A tryptophan just inside the N terminus was the most distinctive residue of this site on Cmr5, a CRISPR type III-B/RAMP module-associated protein from Cyanophyceae. It sat on a short strand beside a largely helical surface, and the binder was a nanobody that reached across both. The structures and binding effects described here were computed, so they are plausible estimates rather than measurements.

The target sequence: MSWEDFNLDKIAHELVKKYKDDEASKQVYKMRSTVHYGLERFWGEQLRLKEDKNNKKSQYWADTWDKLVITMHQASIQVPRTPEDLWDSQKFPLAYRKVTLSILTQLCDYMVWWTQRYKPTASNETDQEN

The starting nanobody: EVQVVESGGGLVQPGGSLRLSCAASGFTFGSFYLYYAWYRQAPGNQHERVAIIFDDDSTYYPDSVKGRFTISRDNAKNTGYLQMNSLKSEDTAVYYCARLSFRSRRRRQGLYWGQGTQVTVSS

Folding the sequences together gives this model.
Amino acid sequence: MSWEDFNLDKIAHELVKKYKDDEASKQVYKMRSTVHYGLERFWGEQLRLKEDKNNKKSQYWADTWDKLVITMHQASIQVPRTPEDLWDSQKFPLAYRKVTLSILTQLCDYMVWWTQRYKPTASNETDQEN
Amino acid sequence: EVQVVESGGGLVQPGGSLRLSCAASGFTFGSFYLYYAWYRQAPGNQHERVAIIFDDDSTYYPDSVKGRFTISRDNAKNTGYLQMNSLKSEDTAVYYCARLSFRSRRRRQGLYWGQGTQVTVSS
Repeated sequence: MSWEDFNLDKIAHELVKKYKDDEASKQVYKMRSTVHYGLERFWGEQLRLKEDKNNKKSQYWADTWDKLVITMHQASIQVPRTPEDLWDSQKFPLAYRKVTLSILTQLCDYMVWWTQRYKPTASNETDQEN
Repeated sequence: EVQVVESGGGLVQPGGSLRLSCAASGFTFGSFYLYYAWYRQAPGNQHERVAIIFDDDSTYYPDSVKGRFTISRDNAKNTGYLQMNSLKSEDTAVYYCARLSFRSRRRRQGLYWGQGTQVTVSS
């Protein structure tokens, strides 16, 4: 054993590519800003967005969270599956939360970068209403 | 390139002590790490994490070693340590250091492992 690459850049590209042609693609900017408020706020956005008419918004946040959980398993950190355990400092200690948030922040940074690469130039088209 | 190397293993009698070292090298200036951890694997068994220390000095141990093993680090030497006291025959294993850190200036996250160091506890 010598090295295990998390491939965050590749994961981010796959996530962005899935949503690049939908209005939900803009959720990536909210994801990046939401990491400043912690894991629980980030996780909760998928639930809040289930009320949105565009189902893909909630799905994008959930898919991103799922990739985070898989990546954290590679770092030997089990991210709790329920909100009760996610908020429990004995089951998910502060140091584990800080590592998880650091990786989520980097994943979101890559996702913003890939989203920008898929945007048309400002001279192409006005945004279409969704 | 970036690597970690374990040392300090050997043969010791039950009740004895050993100190393992984990020398990290090849990390770029200003590299960020998130934790050091020590794992062990005995023949026929899965990996068991026996200690972890985070960049804020938080530490965690499983019950099997709690009170006997102490993880520490020296950031100036870029080295992690595992002090093992009151060793038992059940502690016989290959011990691996793992460091969760960036690889190069590309800001990649990843887990680095060494080749391991053998610890044998027998009378």

Numbering runs sequentially along each chain, without an antibody scheme. At the start, binder Q109, L111 and W113 paired backbone to backbone with target F6, E4 and S2, while CDR1 and CDR2 met the helices. Each round applied one or more swaps to the best design so far, called the template, and was judged against it.

## Round 1: F54Y

Binder F54, in CDR2, rested against target A95, Y96 and V99. With tyrosine there, predicted affinity fell sharply. The variant could not be placed reliably, but a hydroxyl may have been costly to bury in this mostly nonpolar patch.

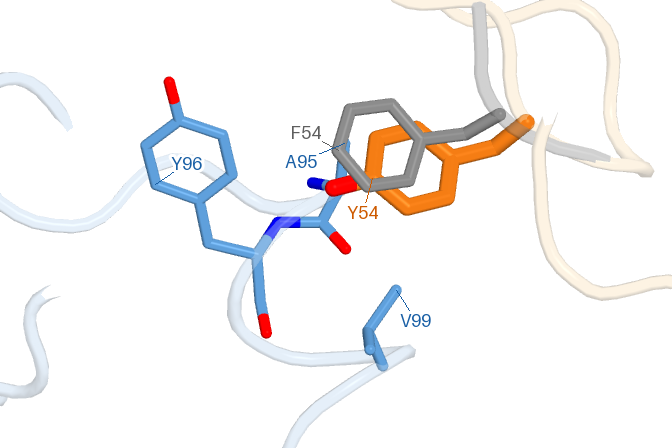
F54Y beside target A95, Y96 and V99, with the old side chain gray, the new one orange and target residues blue. The close-ups each come from a single predicted structure, whose polar contacts are dashed; the text goes by what most predictions agree on, which may be fewer bonds.

## Round 2: L100M

In CDR3, L100 lay against target F6 and A75. Methionine was disfavored by the calculation. No dependable pose emerged; perhaps branched leucine filled the space better than a longer, more flexible chain.

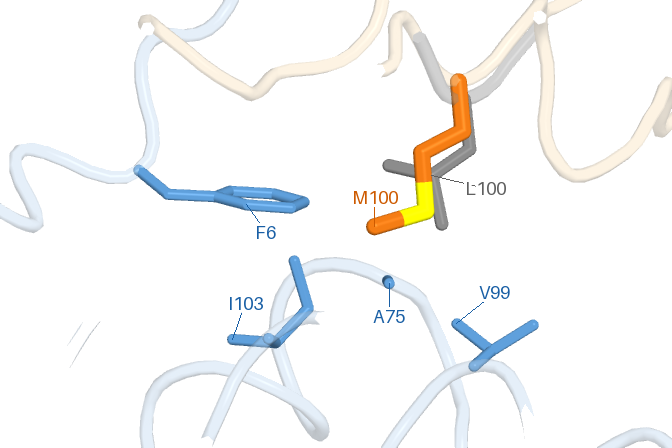
L100M with target F6, A75, V99 and I103.

## Round 3: L111Y

The backbone of CDR3 residue L111 was hydrogen-bonded to that of target E4. The swap to tyrosine was predicted to be harmful, and the binding geometry became uncertain. Tyrosine offers the same backbone groups, so its bulky ring was the likelier problem.

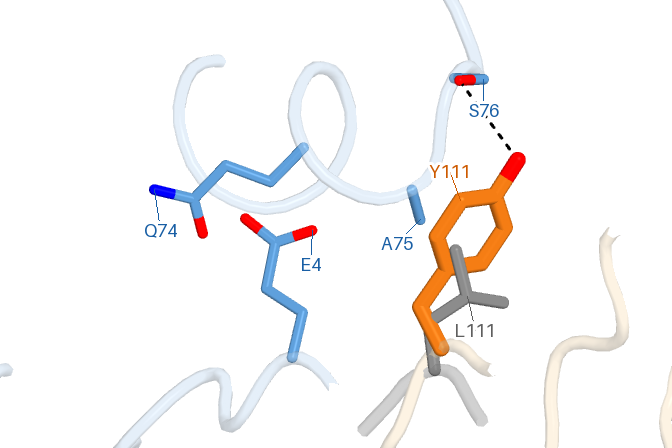
L111Y with target E4, Q74, A75 and S76.

## Round 4: R103I/Y112V

Of these CDR3 residues, R103 had no consistent partner, while Y112 leaned on target W3. Predicted affinity decreased greatly, leaving no trustworthy pose. Losing the aromatic contact with the tryptophan was a plausible cause, though the swaps were not separated.

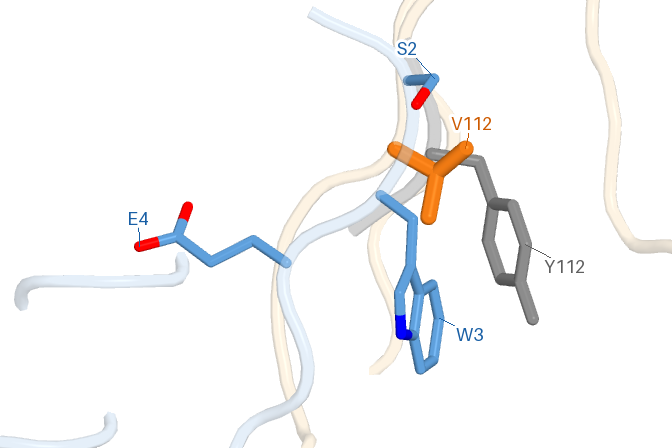
Y112V, overlaid on the earlier design's pose, with target S2, W3 and E4.

## Round 5: Q109F

Q109, in CDR3, shared a backbone hydrogen bond with target F6 and lay against F6 and L8. Phenylalanine raised predicted affinity substantially, and this variant became the template.

The new residue kept those contacts and also reached target S102, I103 and Q106, while the backbone of binder R107 gained a hydrogen bond to target Y110. A nonpolar ring probably suited the space between the target's N-terminal segment and the helix better than a polar amide did.

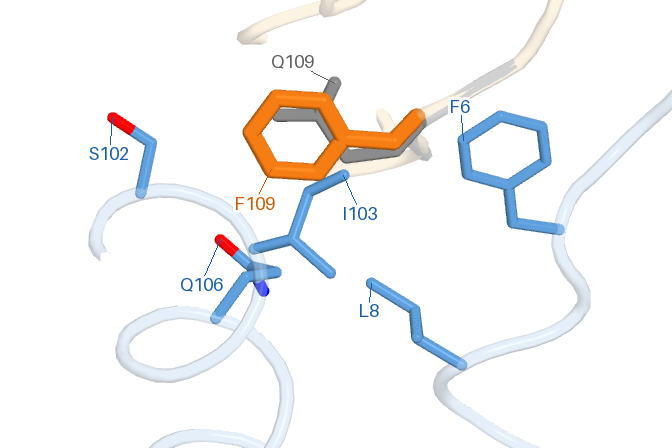
Q109F with target F6, L8, S102, I103 and Q106.

## Round 6: R103N

In the new template, binder R103 lay against target W3. The asparagine variant was superior by the score and was carried forward. N103 made no persistent contact, and binder F109 lost its packing against target F6, so the contacts did not explain the gain.

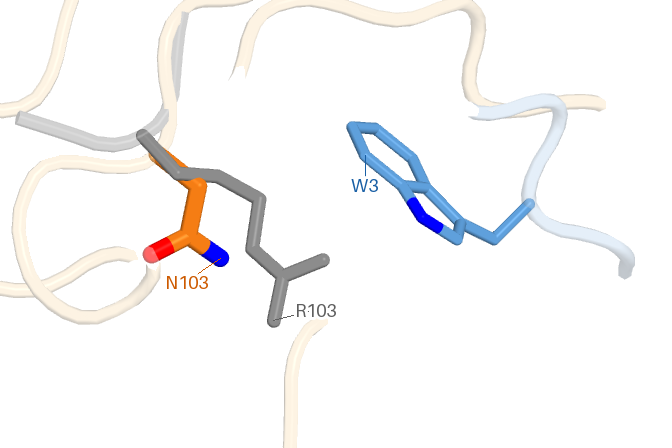
R103N with target W3.

## Round 7: F109Y/L111F

Besides their backbone bonds, binder F109 touched target L8, S102, I103 and Q106, and binder L111 touched target E4 and F6. The pair of swaps was strongly disfavored by the calculation.

Both backbone bonds survived, but Y109 exchanged target L8 for F6, and the F111 side chain left target E4 and F6 for A75. A buried hydroxyl or an oversized ring at 111 could have been responsible, the latter echoing round 3.

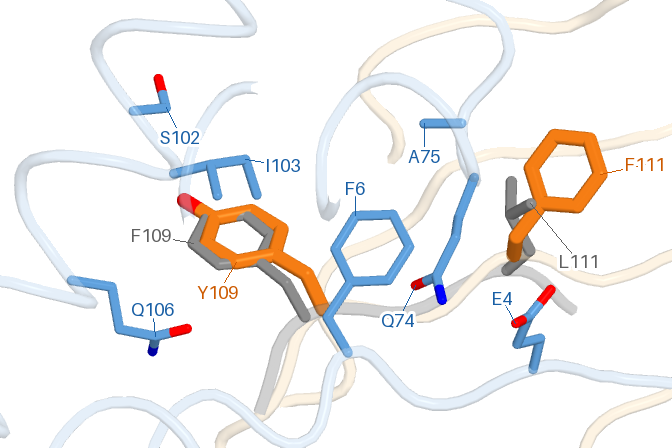
F109Y/L111F with target E4, F6, Q74, A75, S102, I103 and Q106.

## Round 8: S101E/L111K

In CDR3, S101 only grazed target W3, whereas L111 lay along target E4 and F6. Predicted affinity fell steeply with the two charged replacements. The complex was too uncertain to read, but either charge may have been hard to accommodate beside the target's aromatic residues.

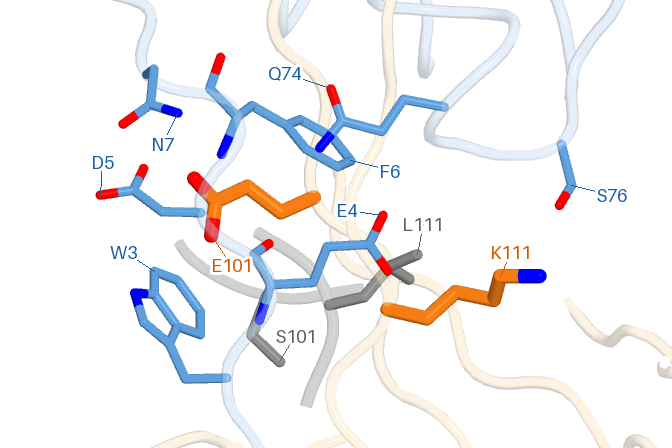
S101E/L111K, overlaid on the earlier design's pose, with target W3, E4, D5, F6, N7, Q74 and S76.

## Round 9: F54L/G110S

Binder F54 covered target A95, Y96 and V99, and G110 in CDR3 skimmed target W3 through F6. This variant was far inferior by the score.

L54 lost target Y96 and picked up K98, while S110 hydrogen-bonded to target D5. Binder L34 shifted from target V99 to I103, and binder R107 lost its bond to target Y110. Either the missing ring or a side chain crowding the paired strands may have unsettled the fit.

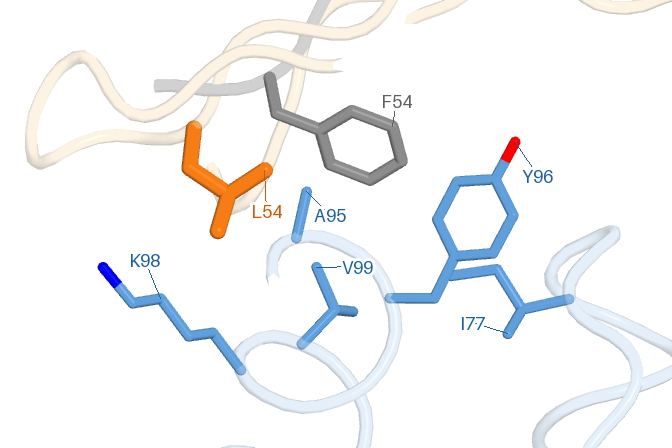
F54L with target I77, A95, Y96, K98 and V99.

## Round 10: F32R/F102L

F32 in CDR1 had no lasting contact, and F102 in CDR3 merely brushed target Q106. Predicted affinity increased, and both swaps entered the template.

R32 hydrogen-bonded to target S102, and L102 settled against target I103 and Q106. Binder Y35, Y60 and L100 gained packing, although the losses included the salt bridge from binder R108 to target D5. The pair seemed to fit the helix more closely, but neither swap could be credited alone.

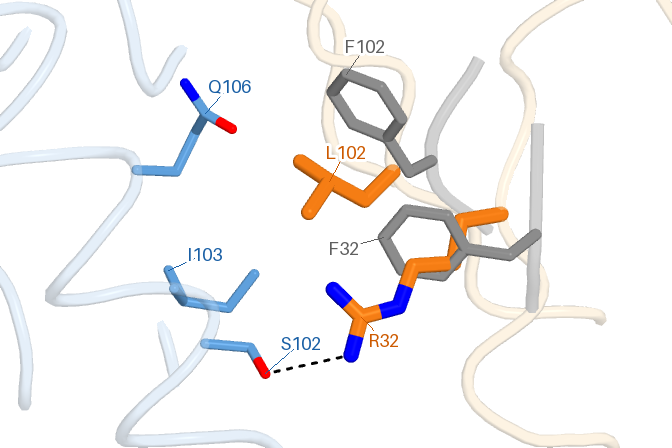
F32R/F102L with target S102, I103 and Q106.

## Round 11: G110E

Binder G110 made only glancing contact with target W3, E4 and F6. Glutamate was predicted to be very harmful. It pressed against target D5, bringing like charges together, and binder L102 lost target I103. Repulsion probably contributed, although round 9 left open that even a neutral side chain fitted poorly here.

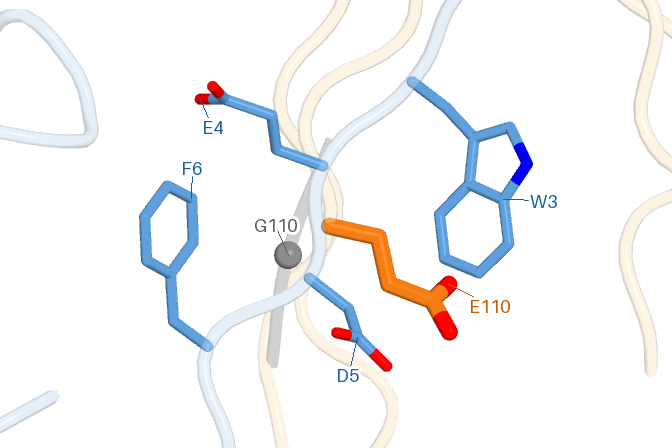
G110E with target W3, E4, D5 and F6.

## Round 12: S104K

S104, in CDR3, formed a hydrogen bond with target Q106. Lysine left predicted affinity about the same, and the template kept serine. Packing against Q106 replaced the hydrogen bond, suggesting either an even trade or a contact of little weight.

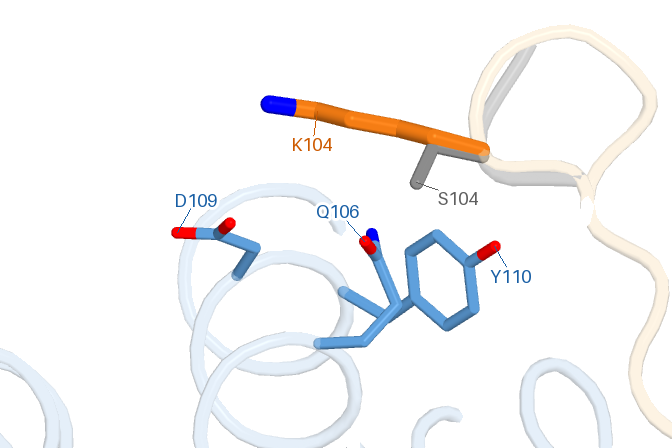
S104K with target Q106, D109 and Y110.

## Round 13: L111V

Binder L111 paired with the backbone of target E4 and rested on F6. Valine was predicted to be harmless, though it was not adopted. It preserved both contacts, which suggested that a compact aliphatic side chain sufficed where the aromatic and lysine variants had fared poorly.

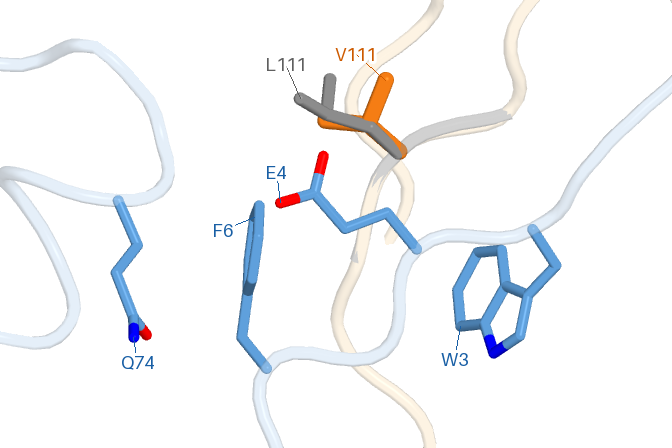
L111V with target W3, E4, F6 and Q74.

## Round 14: Y60H

In CDR2, Y60 lay across target P93, A95 and Y96. The histidine variant was about level by the score, so the template stood. H60 retained target P93 and Y96, and the smaller ring apparently supplied most of the useful packing.

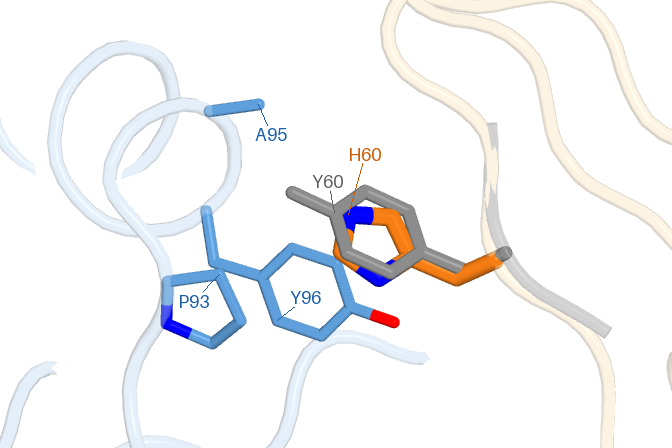
Y60H with target P93, A95 and Y96.

## Round 15: L102R/R107K

Binder L102 contacted target I103 and Q106, while R107, also in CDR3, lay against target D9 and Y110 and formed a salt bridge with D9. Together the swaps caused a large decrease in predicted affinity.

R102 scarcely reached target S102, and K107 made only a backbone hydrogen bond to target Y110. The lost nonpolar packing, the lost salt bridge or both may have outweighed a restored bridge from binder R108 to target D5.

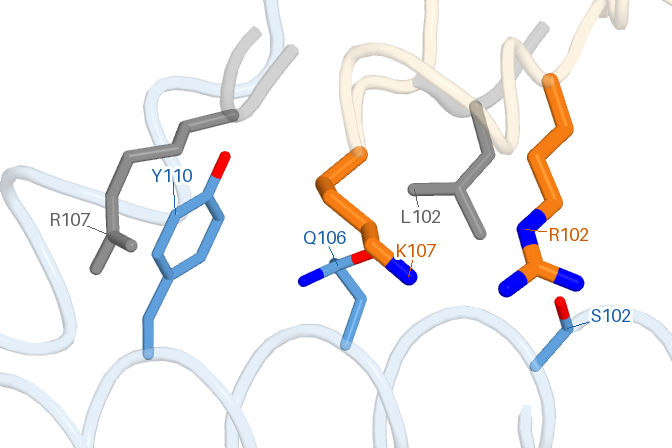
L102R/R107K, with the old binder overlaid on the new pose, beside target S102, Q106 and Y110.

## Round 16: R107G/G110S

Binder R107 engaged target D9 and Y110, and binder G110 sat lightly against target W3, E4 and F6. The calculation heavily disfavored this combination.

G107 made backbone hydrogen bonds to target L8, D9 and Y110, and S110 bonded to target D5. However, the D9 salt bridge disappeared, as did the packing of binder R108 and L111 on target W3 and F6. Every variant that replaced G110 fared much worse, which pointed toward the serine, though removing the arginine may also have mattered.

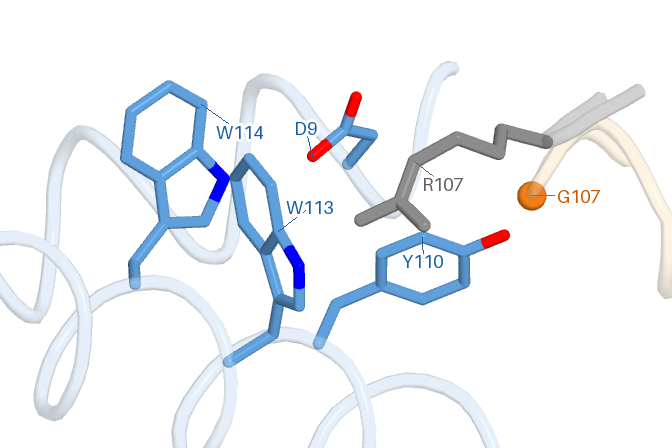
R107G with target D9, Y110, W113 and W114.

## The best design

The template from round 10 ranked highest. It carried F32R/F102L/R103N/Q109F, was far superior to the start by the score, and had a confidently predicted interface.

Its sequence: EVQVVESGGGLVQPGGSLRLSCAASGFTFGSRYLYYAWYRQAPGNQHERVAIIFDDDSTYYPDSVKGRFTISRDNAKNTGYLQMNSLKSEDTAVYYCARLSLNSRRRRFGLYWGQGTQVTVSS

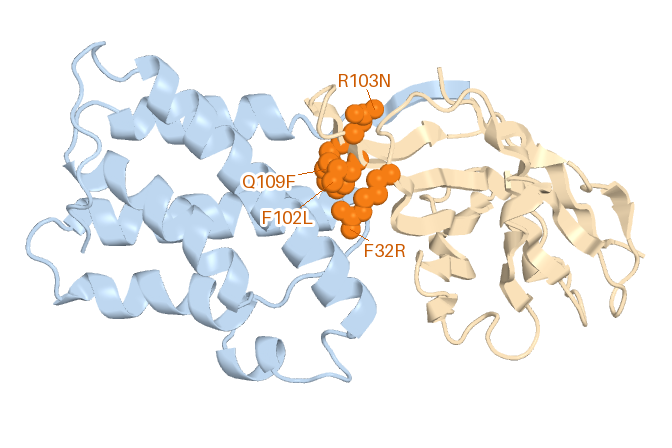
The whole final complex, with the target pale blue, the binder pale orange and side chains that differ from the start as orange spheres.

## What this target wanted

The predictions favored a binder that paired its backbone with target F6, E4 and S2 through positions 109, 111 and 113. Along that stretch they preferred phenylalanine at 109, the clearest single gain, glycine at 110, and leucine or valine at 111. Leucine at binder 100 suited target F6 and A75, and an aromatic residue at binder 112 probably helped cover target W3.

On the helices, the calculation favored binder F54 against target A95, Y96 and V99, and the combination of binder R32 and L102 near target S102, I103 and Q106. Binder R107 beside target D9 looked worth keeping, although it was never changed alone. Asparagine was preferred to arginine at binder 103 for no evident reason, while 60 accepted histidine and 104 accepted lysine. The polar contacts of binder Y35, Y39, R49 and D56 were present from the start, but their importance went untested.

The swaps to avoid, by these predictions, were tyrosine at binder 54 or 111, methionine at 100, and an acid, or possibly any side chain, at 110. Extra hydrogen bonds did not rescue variants that disturbed the close fit along the target's N-terminal strand.